# Tuning a nanobody against coenzyme PQQ synthesis protein D

The starting design is a 114-residue nanobody that sits against coenzyme PQQ synthesis protein D from Pelotomaculum, using all three CDR loops and part of its framework. Every structure and binding effect here comes from computation, not measurement.

Target sequence: MKPDSRYALRAGTRFRHEDFGGIVYQRDADRLHIIRSRLAVRLLTLAGTGTVNEIAAGLAAGSSNEKAVRDRVLEALCRLEELGIIYEIQHLDNAAEGAGMPDLADHRQV

Starting nanobody: QVQLVESGGGLVQVGGSLRLSCVVSGSTFGKAYMGWYRQAPGKRREMVADINSKGSTYYAGSVKGRFTISRDNAKKTSYLQMNNVKPEDTGVYYCRLEHERVYWGQGTQVTVSS

Computed backbone of the complex, before any changes:
Amino acid sequence: MKPDSRYALRAGTRFRHEDFGGIVYQRDADRLHIIRSRLAVRLLTLAGTGTVNEIAAGLAAGSSNEKAVRDRVLEALCRLEELGIIYEIQHLDNAAEGAGMPDLADHRQV
Amino acid sequence: QVQLVESGGGLVQVGGSLRLSCVVSGSTFGKAYMGWYRQAPGKRREMVADINSKGSTYYAGSVKGRFTISRDNAKKTSYLQMNNVKPEDTGVYYCRLEHERVYWGQGTQVTVSS
């Protein structure tokens, strides 16, 4: 996932924070994920709030090793994408695709 | 503007094989999640398979091991290979594209004869 990209939860995705990380449910696929990373679940909450780089910078602020935090964010987002929980929305270039605004209606924290 | 056109449906014998195709126009295909859903009469539309932009796949338990989703980004086409079909696979199969928005095709009928 590119740092200048944004990301969104797939339609019909719900999630709940837990002490160990979280639980993600995808209604349309009837698919459940147990996520054992609090950072990964935090990144689901932050979907749509900025680019990958902006979100990583906010999470790394005040850290003793900002590069390590940014690297962990990128790794977590890649993992979430592989699991089919999120998808990359690139910063739109000038190419016309016909896709409209992101549909975020079905995802929320449970 | 975005159009999804399914083809390849029809009549197939139990235990037979069929390949569905979905051609996409008017959108960037390579970033999209592509999926196949199906609907039998009187039932709600259900997920069959999906494939993300990186090629990772997910299948409904009822079709796992029998169906294979694939994509050809150069042709802007998603495929569903249906092997060892069963009567319960009968229904209208819909192509789904998700990139910022969700788009559906018109559907193609698959009928499994016993």

Numbering runs sequentially along each chain, and all mutations are in the binder.

The target's Arg10 is surrounded by binder side chains: Asp50 and Glu98 form salt bridges to it, Tyr33 rests against it, and Arg96 brings a second positive charge close. Elsewhere, binder Tyr37 and Met47 cover target Asp28 and Ala29, while binder Lys31 and Lys54 meet target Gln90 and Glu81. Each mutant is compared with the parent sequence, the best design so far.

## Mutant 1

How do Asp50 to Trp and Tyr58 to Phe alter recognition of the target?

Prediction: Recognition worsens sharply. These CDR2 residues normally meet target Arg10 and Arg31, and the mutant has no reliable pose. Replacing a salt bridge with a bulky ring probably costs more than removing a hydroxyl.

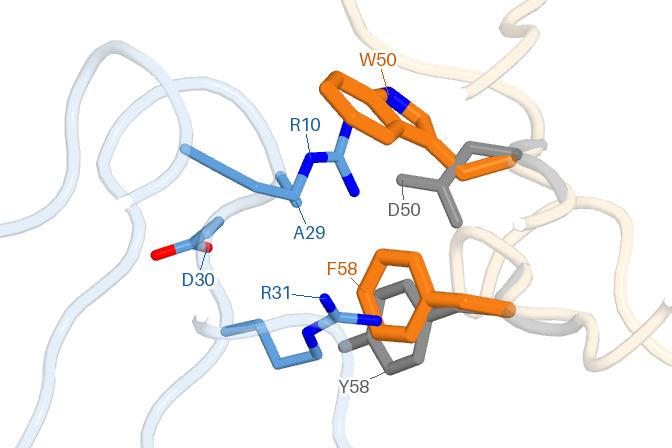
Asp50 to Trp and Tyr58 to Phe on the parent's pose, with old side chains gray, new ones orange, and target residues, including Arg10 and Arg31, blue. The close-ups each come from a single predicted structure, whose polar contacts are dashed; the description keeps to bonds found in a majority of the models.

## Mutant 2

Is binding lower or higher after Asp50 to Phe and Glu100 to Gln?

Prediction: Much lower. Phenylalanine cannot pair with target Arg10's charge, and no convincing complex emerges. In CDR3, Glu100 hydrogen-bonds to target Tyr87 through its backbone, which glutamine retains, so position 50 is the likelier cause.

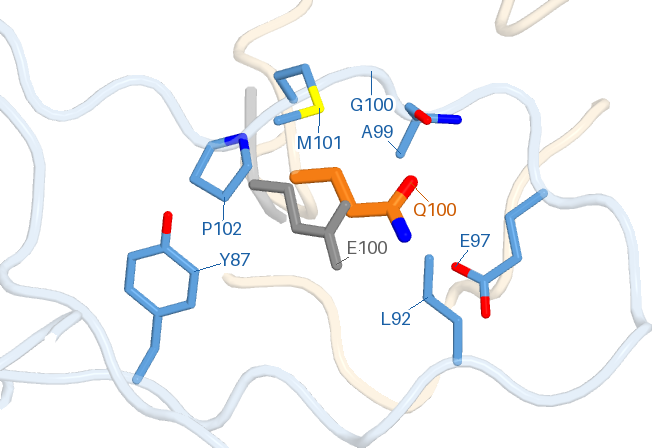
Glu100 to Gln on the parent's pose, near target Tyr87.

## Mutant 3

Are Ser27 to Gly and Arg96 to Leu bad news for binding?

Prediction: Yes, very bad. Ser27 in CDR1 only grazes target Glu97. Leucine removes a CDR3 positive charge beside target Arg10, which might seem helpful, yet the pose becomes uncertain. The parent's contacts do not explain this.

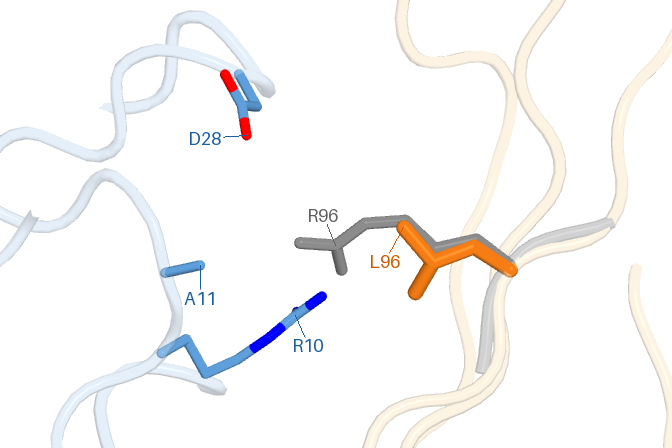
Arg96 to Leu on the parent's pose, near target Arg10 and Asp28.

## Mutant 4

What do Ser56 to Asp and Tyr103 to Trp do to recognition?

Prediction: It worsens greatly. Ser56 in CDR2 brushes target Glu82, and Tyr103 in CDR3 skims target Gly98 through Gly100. Repulsion between acids or the larger ring could explain the lack of a dependable pose.

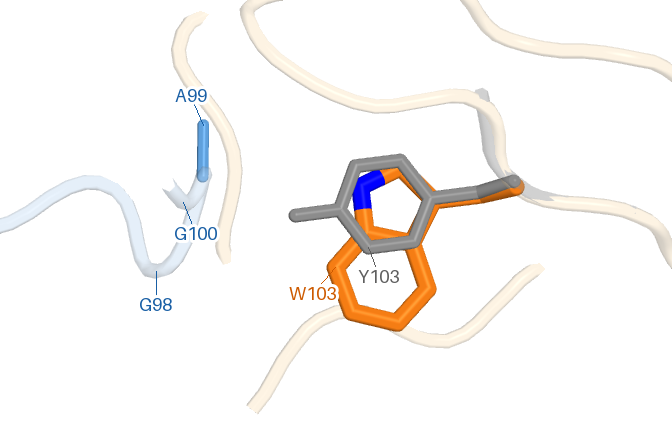
Tyr103 to Trp on the parent's pose, near target Gly98, Ala99 and Gly100.

## Mutant 5

Does binding fall or rise with Asp50 to Asn and Ser53 to Asp?

Prediction: It falls steeply. Asparagine keeps aspartate's size but loses the charge that pairs with target Arg10, while position 53 adds an acid near target Glu81. Either CDR2 change could account for the unresolved pose.

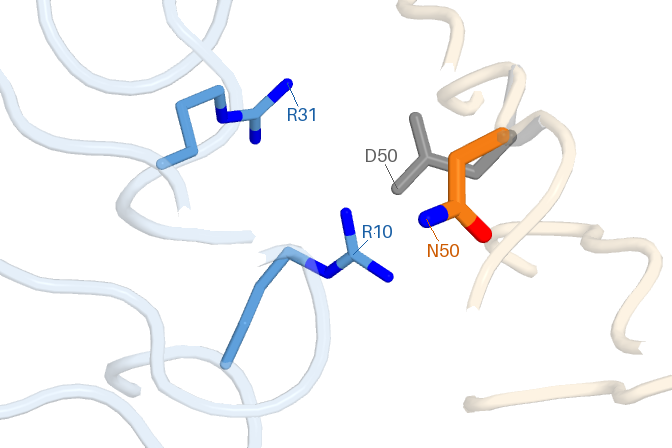
Asp50 to Asn on the parent's pose, near target Arg10 and Arg31.

## Mutant 6

Do Tyr33 to Arg and His99 to Asn hurt binding?

Prediction: Yes, severely. Tyr33 in CDR1 lies against target Arg10, Gly84 and Tyr87, whereas His99 in CDR3 makes only glancing contact. No credible pose remains, plausibly because the new arginine repels target Arg10.

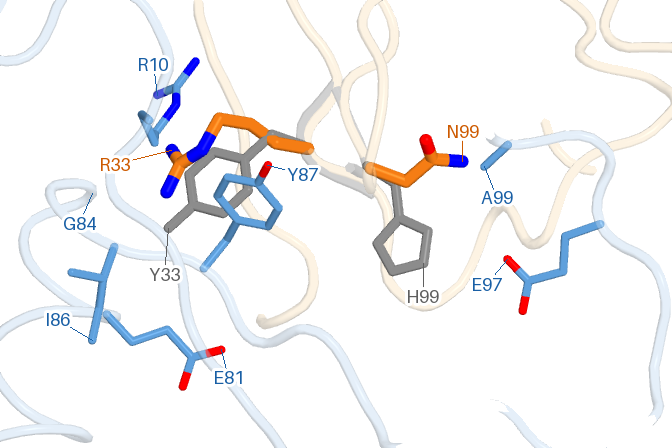
Tyr33 to Arg and His99 to Asn on the parent's pose, near target Arg10 and Tyr87.

## Mutant 7

How does recognition respond to Glu98 to Gln and Tyr103 to Leu?

Prediction: It worsens dramatically. Glu98 in CDR3 pairs with target Arg10 and hydrogen-bonds to the backbone of target Ala11. Glutamine can still make hydrogen bonds but cannot form the salt bridge, perhaps why no clear pose appears.

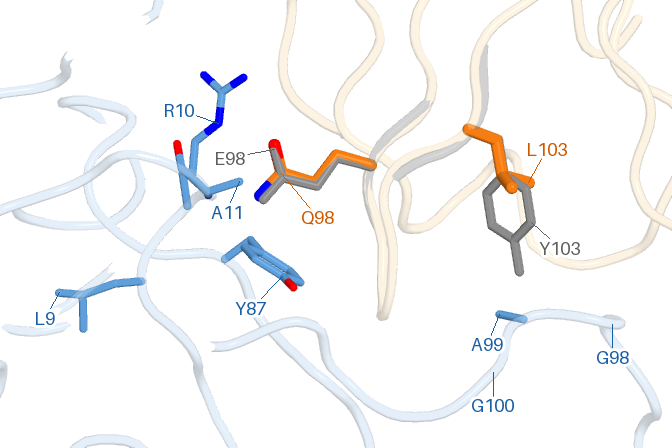
Glu98 to Gln and Tyr103 to Leu on the parent's pose, near target Arg10, Ala11 and Ala99.

## Mutant 8

Is binding weaker or stronger after Tyr58 to Ser and Tyr103 to Asn?

Prediction: Far weaker. Small polar groups replace two rings, one leaning on target Arg31, and the binder cannot be placed reliably. Lost contact surface may matter, though neither mutation is isolated.

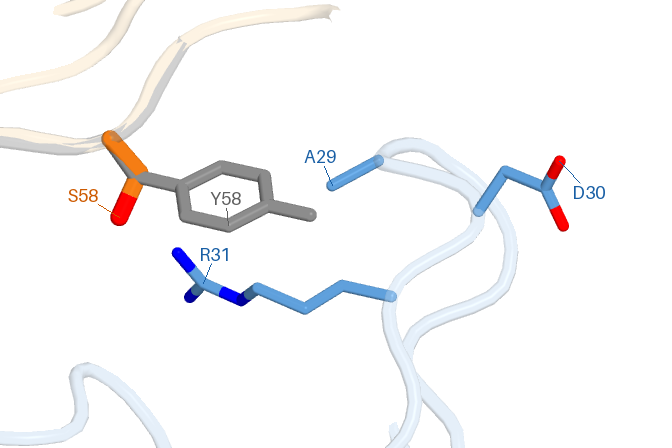
Tyr58 to Ser on the parent's pose, near target Arg31.

## Mutant 9

Do Tyr58 to Ile and Glu98 to Trp spell trouble for binding?

Prediction: Yes, serious trouble. The ring against target Arg31 and an acid paired with target Arg10 both go, leaving no trustworthy pose. As in mutant 7, the missing charge at 98 is a reasonable suspect.

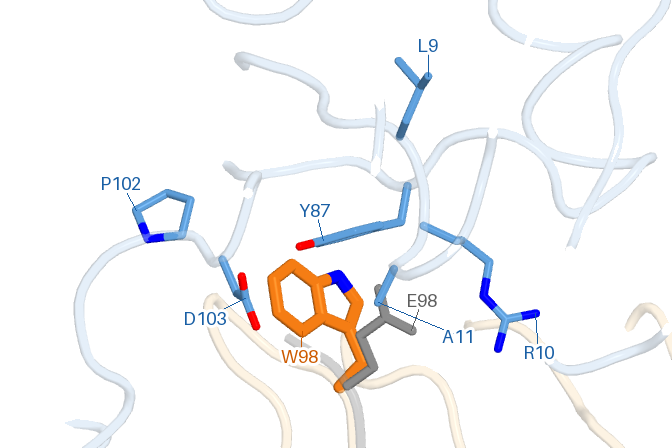
Glu98 to Trp on the parent's pose, near target Arg10 and Tyr87.

## Mutant 10

How do Tyr33 to Ile and Glu100 to Gly alter recognition?

Prediction: Recognition improves greatly. Ile33 still rests on target Arg10 and Tyr87, although tyrosine's hydrogen bonds to the target backbone are gone. Gly100 loses contact with target Ile89 but keeps the backbone bond to Tyr87.

The binder shifts, and its Lys54 gains a salt bridge to target Glu88. Smaller side chains may let it settle more comfortably. Both mutations enter the parent sequence.

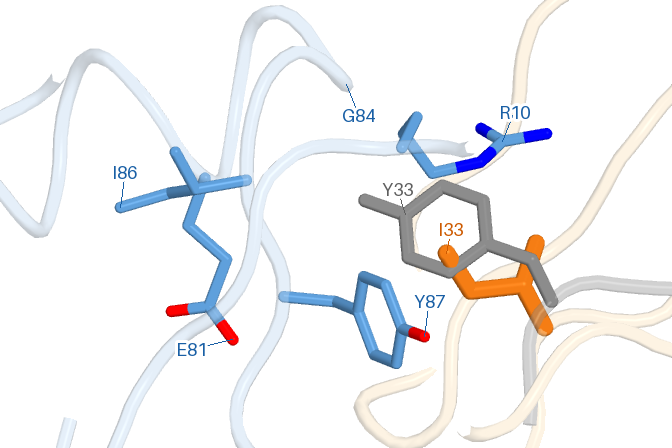
Tyr33 to Ile, near target Arg10, Gly84 and Tyr87.

## Mutant 11

Is binding lower or higher after Glu98 to Asn and Tyr103 to Phe?

Prediction: Much lower. Asparagine removes a charge partner for target Arg10, and phenylalanine lacks the hydroxyl of Tyr103, which now hydrogen-bonds to target Glu97's backbone. Both losses may contribute to the indeterminate pose.

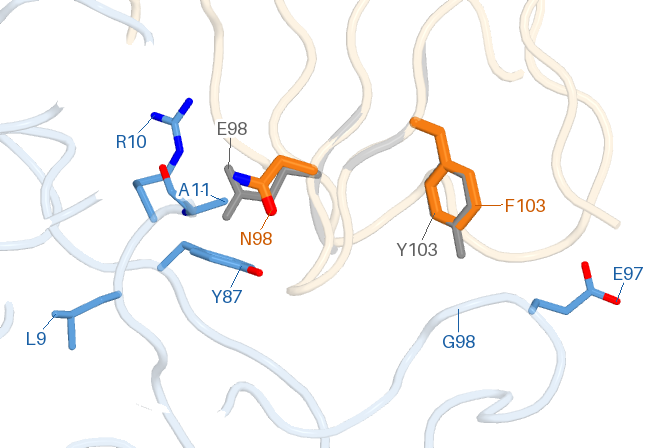
Glu98 to Asn and Tyr103 to Phe on the parent's pose, near target Arg10 and Glu97.

## Mutant 12

Are Thr28 to Gly and Tyr103 to Ser bad news for binding?

Prediction: Yes. The pose moves, position 28 in CDR1 loses its light touch on target Asp93 and Asn94, and the bond to target Glu97 disappears. Serine is probably too short to reach.

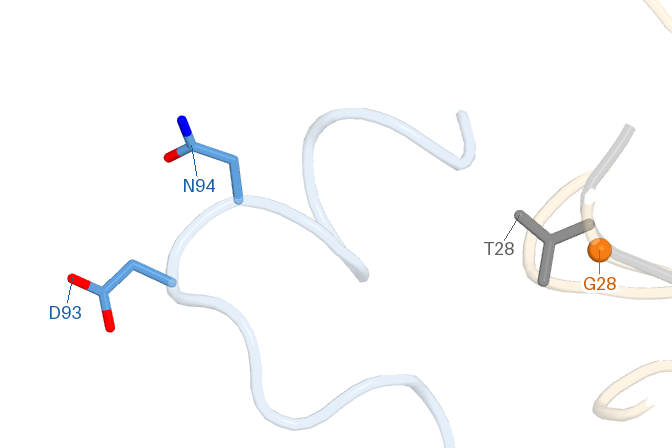
Thr28 to Gly, near target Asp93 and Asn94.

## Mutant 13

What do Ile33 to Met and Tyr103 to Leu do to recognition?

Prediction: It worsens. Met33 keeps isoleucine's partners, and the shifted binder's Tyr37 gains a hydrogen bond to target Arg10. However, Leu103 loses the bond to target Glu97. That loss, or methionine's flexibility, may outweigh the gain.

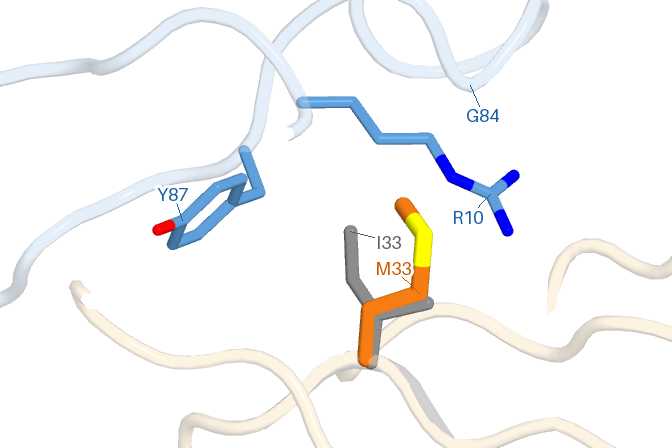
Ile33 to Met, with the parent laid onto the new pose, near target Arg10 and Tyr87.

## Mutant 14

Does binding fall or rise with Asp50 to Trp and Arg96 to Lys?

Prediction: It falls steeply. Tryptophan again removes an acid from beside target Arg10, and no reliable pose results. Arg96 now forms a salt bridge with target Asp28, which lysine may reproduce imperfectly despite its matching charge.

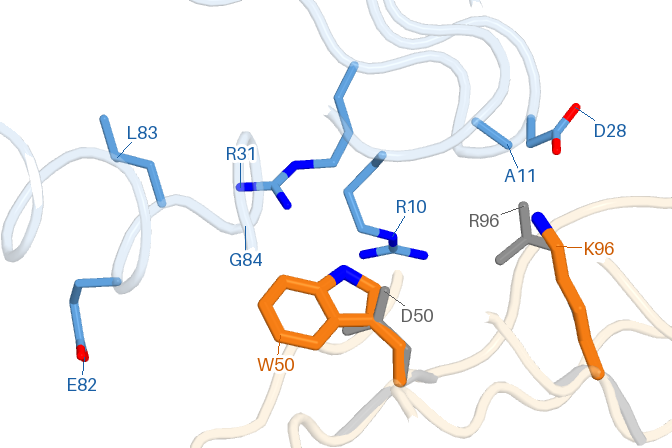
Asp50 to Trp and Arg96 to Lys on the parent's pose, near target Arg10 and Asp28.

## Mutant 15

Do Ser56 to Asn and Tyr58 to Ile hurt binding?

Prediction: No, they help. Position 56 has no lasting contact before or after. Where Tyr58 leans on target Arg31, Ile58 only brushes it and target Glu82 through Gly84.

As the binder shifts, its Arg96 nestles against target Asp28 and its Glu98 eases off target Tyr87, so the benefit may be indirect. Both mutations join the parent sequence.

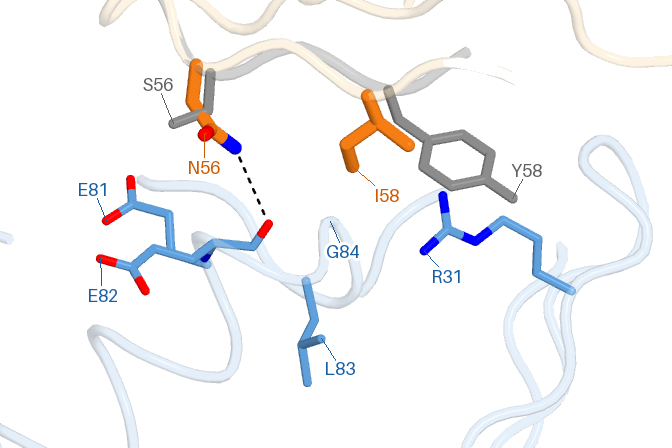
Ser56 to Asn and Tyr58 to Ile, near target Arg31 and Glu82.

## Mutant 16

How does recognition respond to Ile33 to Tyr and Ile58 to Tyr?

Prediction: It worsens. Tyr33 keeps contact with target Arg10 and Tyr87, and Tyr58 returns to target Arg31, which also gains a salt bridge from binder Asp50. These contacts do not explain the decline, though the rings may impose a less favorable orientation.

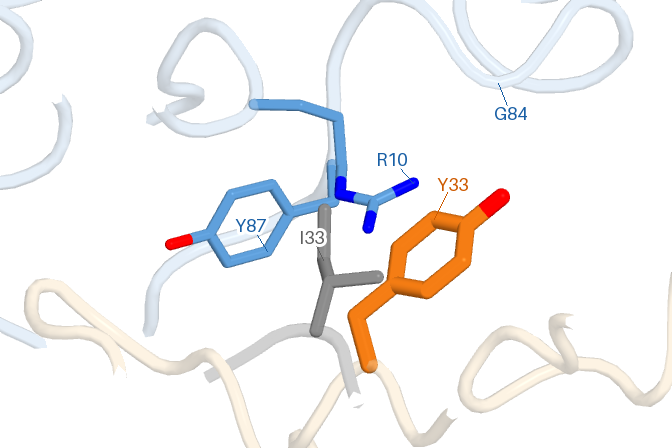
Ile33 to Tyr, near target Arg10 and Tyr87.

## Mutant 17

Is binding weaker or stronger after Ile33 to Leu and Lys54 to Arg?

Prediction: Weaker. Leu33 meets the same partners, but Arg54 in CDR2 bridges only to target Glu81, whereas lysine also reaches Glu88. Binder Glu98 loses its salt bridge to target Arg10, and binder Lys31 nears target Lys2. Poorer charge pairing probably outweighs new hydrogen bonds elsewhere.

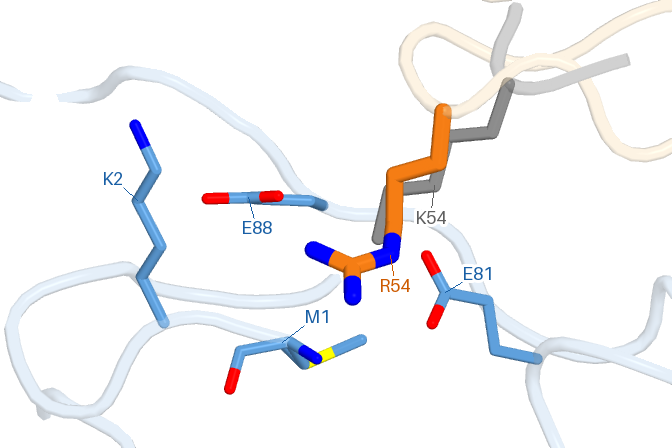
Lys54 to Arg, near target Glu81 and Glu88.

## Mutant 18

Do Arg96 to Ala and Gly100 to Arg spell trouble for binding?

Prediction: Yes, serious trouble. In a shifted pose, Arg100 keeps the backbone bond to target Tyr87 and adds a hydrogen bond to target Asn94. Ala96, however, abandons target Asp28, suggesting that this salt bridge is worth having a positive charge near target Arg10.

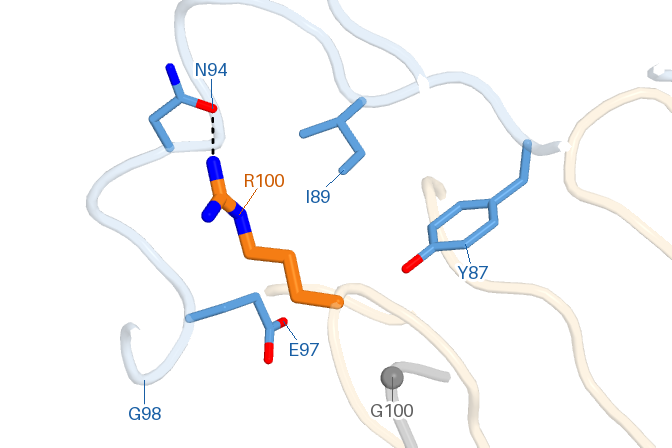
Gly100 to Arg, near target Tyr87 and Asn94.

## Mutant 19

How do Asp50 to Leu and Asn56 to Gly alter recognition?

Prediction: Recognition worsens sharply. Asn56 has no stable contact to lose, although glycine could loosen CDR2. The absence of a convincing pose more likely reflects leucine's inability to form a salt bridge with target Arg10.

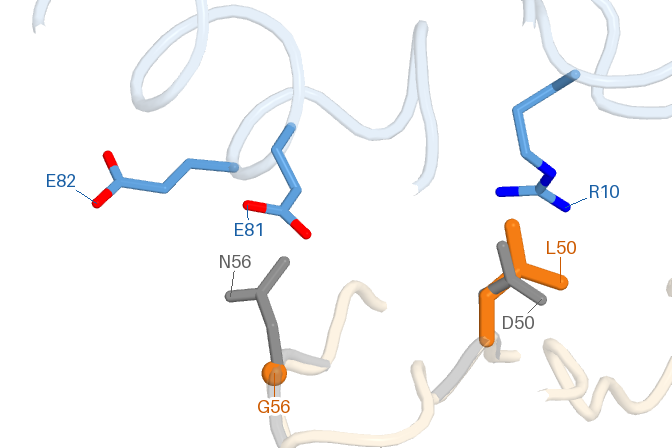
Asp50 to Leu and Asn56 to Gly on the parent's pose, near target Arg10 and Glu82.

## What this target wants from a binder

The best design is mutant 15, carrying Tyr33 to Ile, Ser56 to Asn, Tyr58 to Ile and Glu100 to Gly. Its predicted binding is far better than the starting design's, with moderate confidence in the modelled interface.

Final nanobody: QVQLVESGGGLVQVGGSLRLSCVVSGSTFGKAIMGWYRQAPGKRREMVADINSKGNTIYAGSVKGRFTISRDNAKKTSYLQMNNVKPEDTGVYYCRLEHGRVYWGQGTQVTVSS

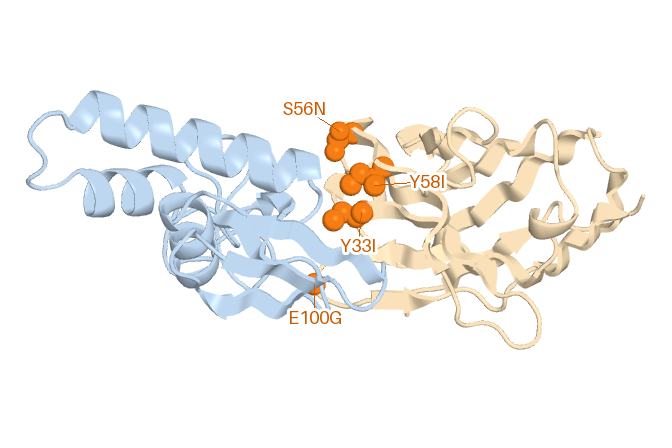
The final complex, with the target pale blue, the binder pale orange and the mutated side chains as orange spheres.

The predictions favor matched charges: binder Asp50 and Glu98 around target Arg10, binder Arg96 against target Asp28, and binder Lys54 reaching target Glu81 and Glu88. Every mutant that alters one of these fares worse, even with lysine and arginine exchanged. Because mutations come in pairs, each residue's role remains an inference.

Around those charges, the predictions prefer compact hydrophobic isoleucines to tyrosines at binder positions 33 and 58, glycine at 100, where the backbone makes the bond, and a retained tyrosine at 103. They argue against removing either acid beside target Arg10 and, more tentatively, against adding a positive charge at 33 or acids near target Glu81 and Glu82.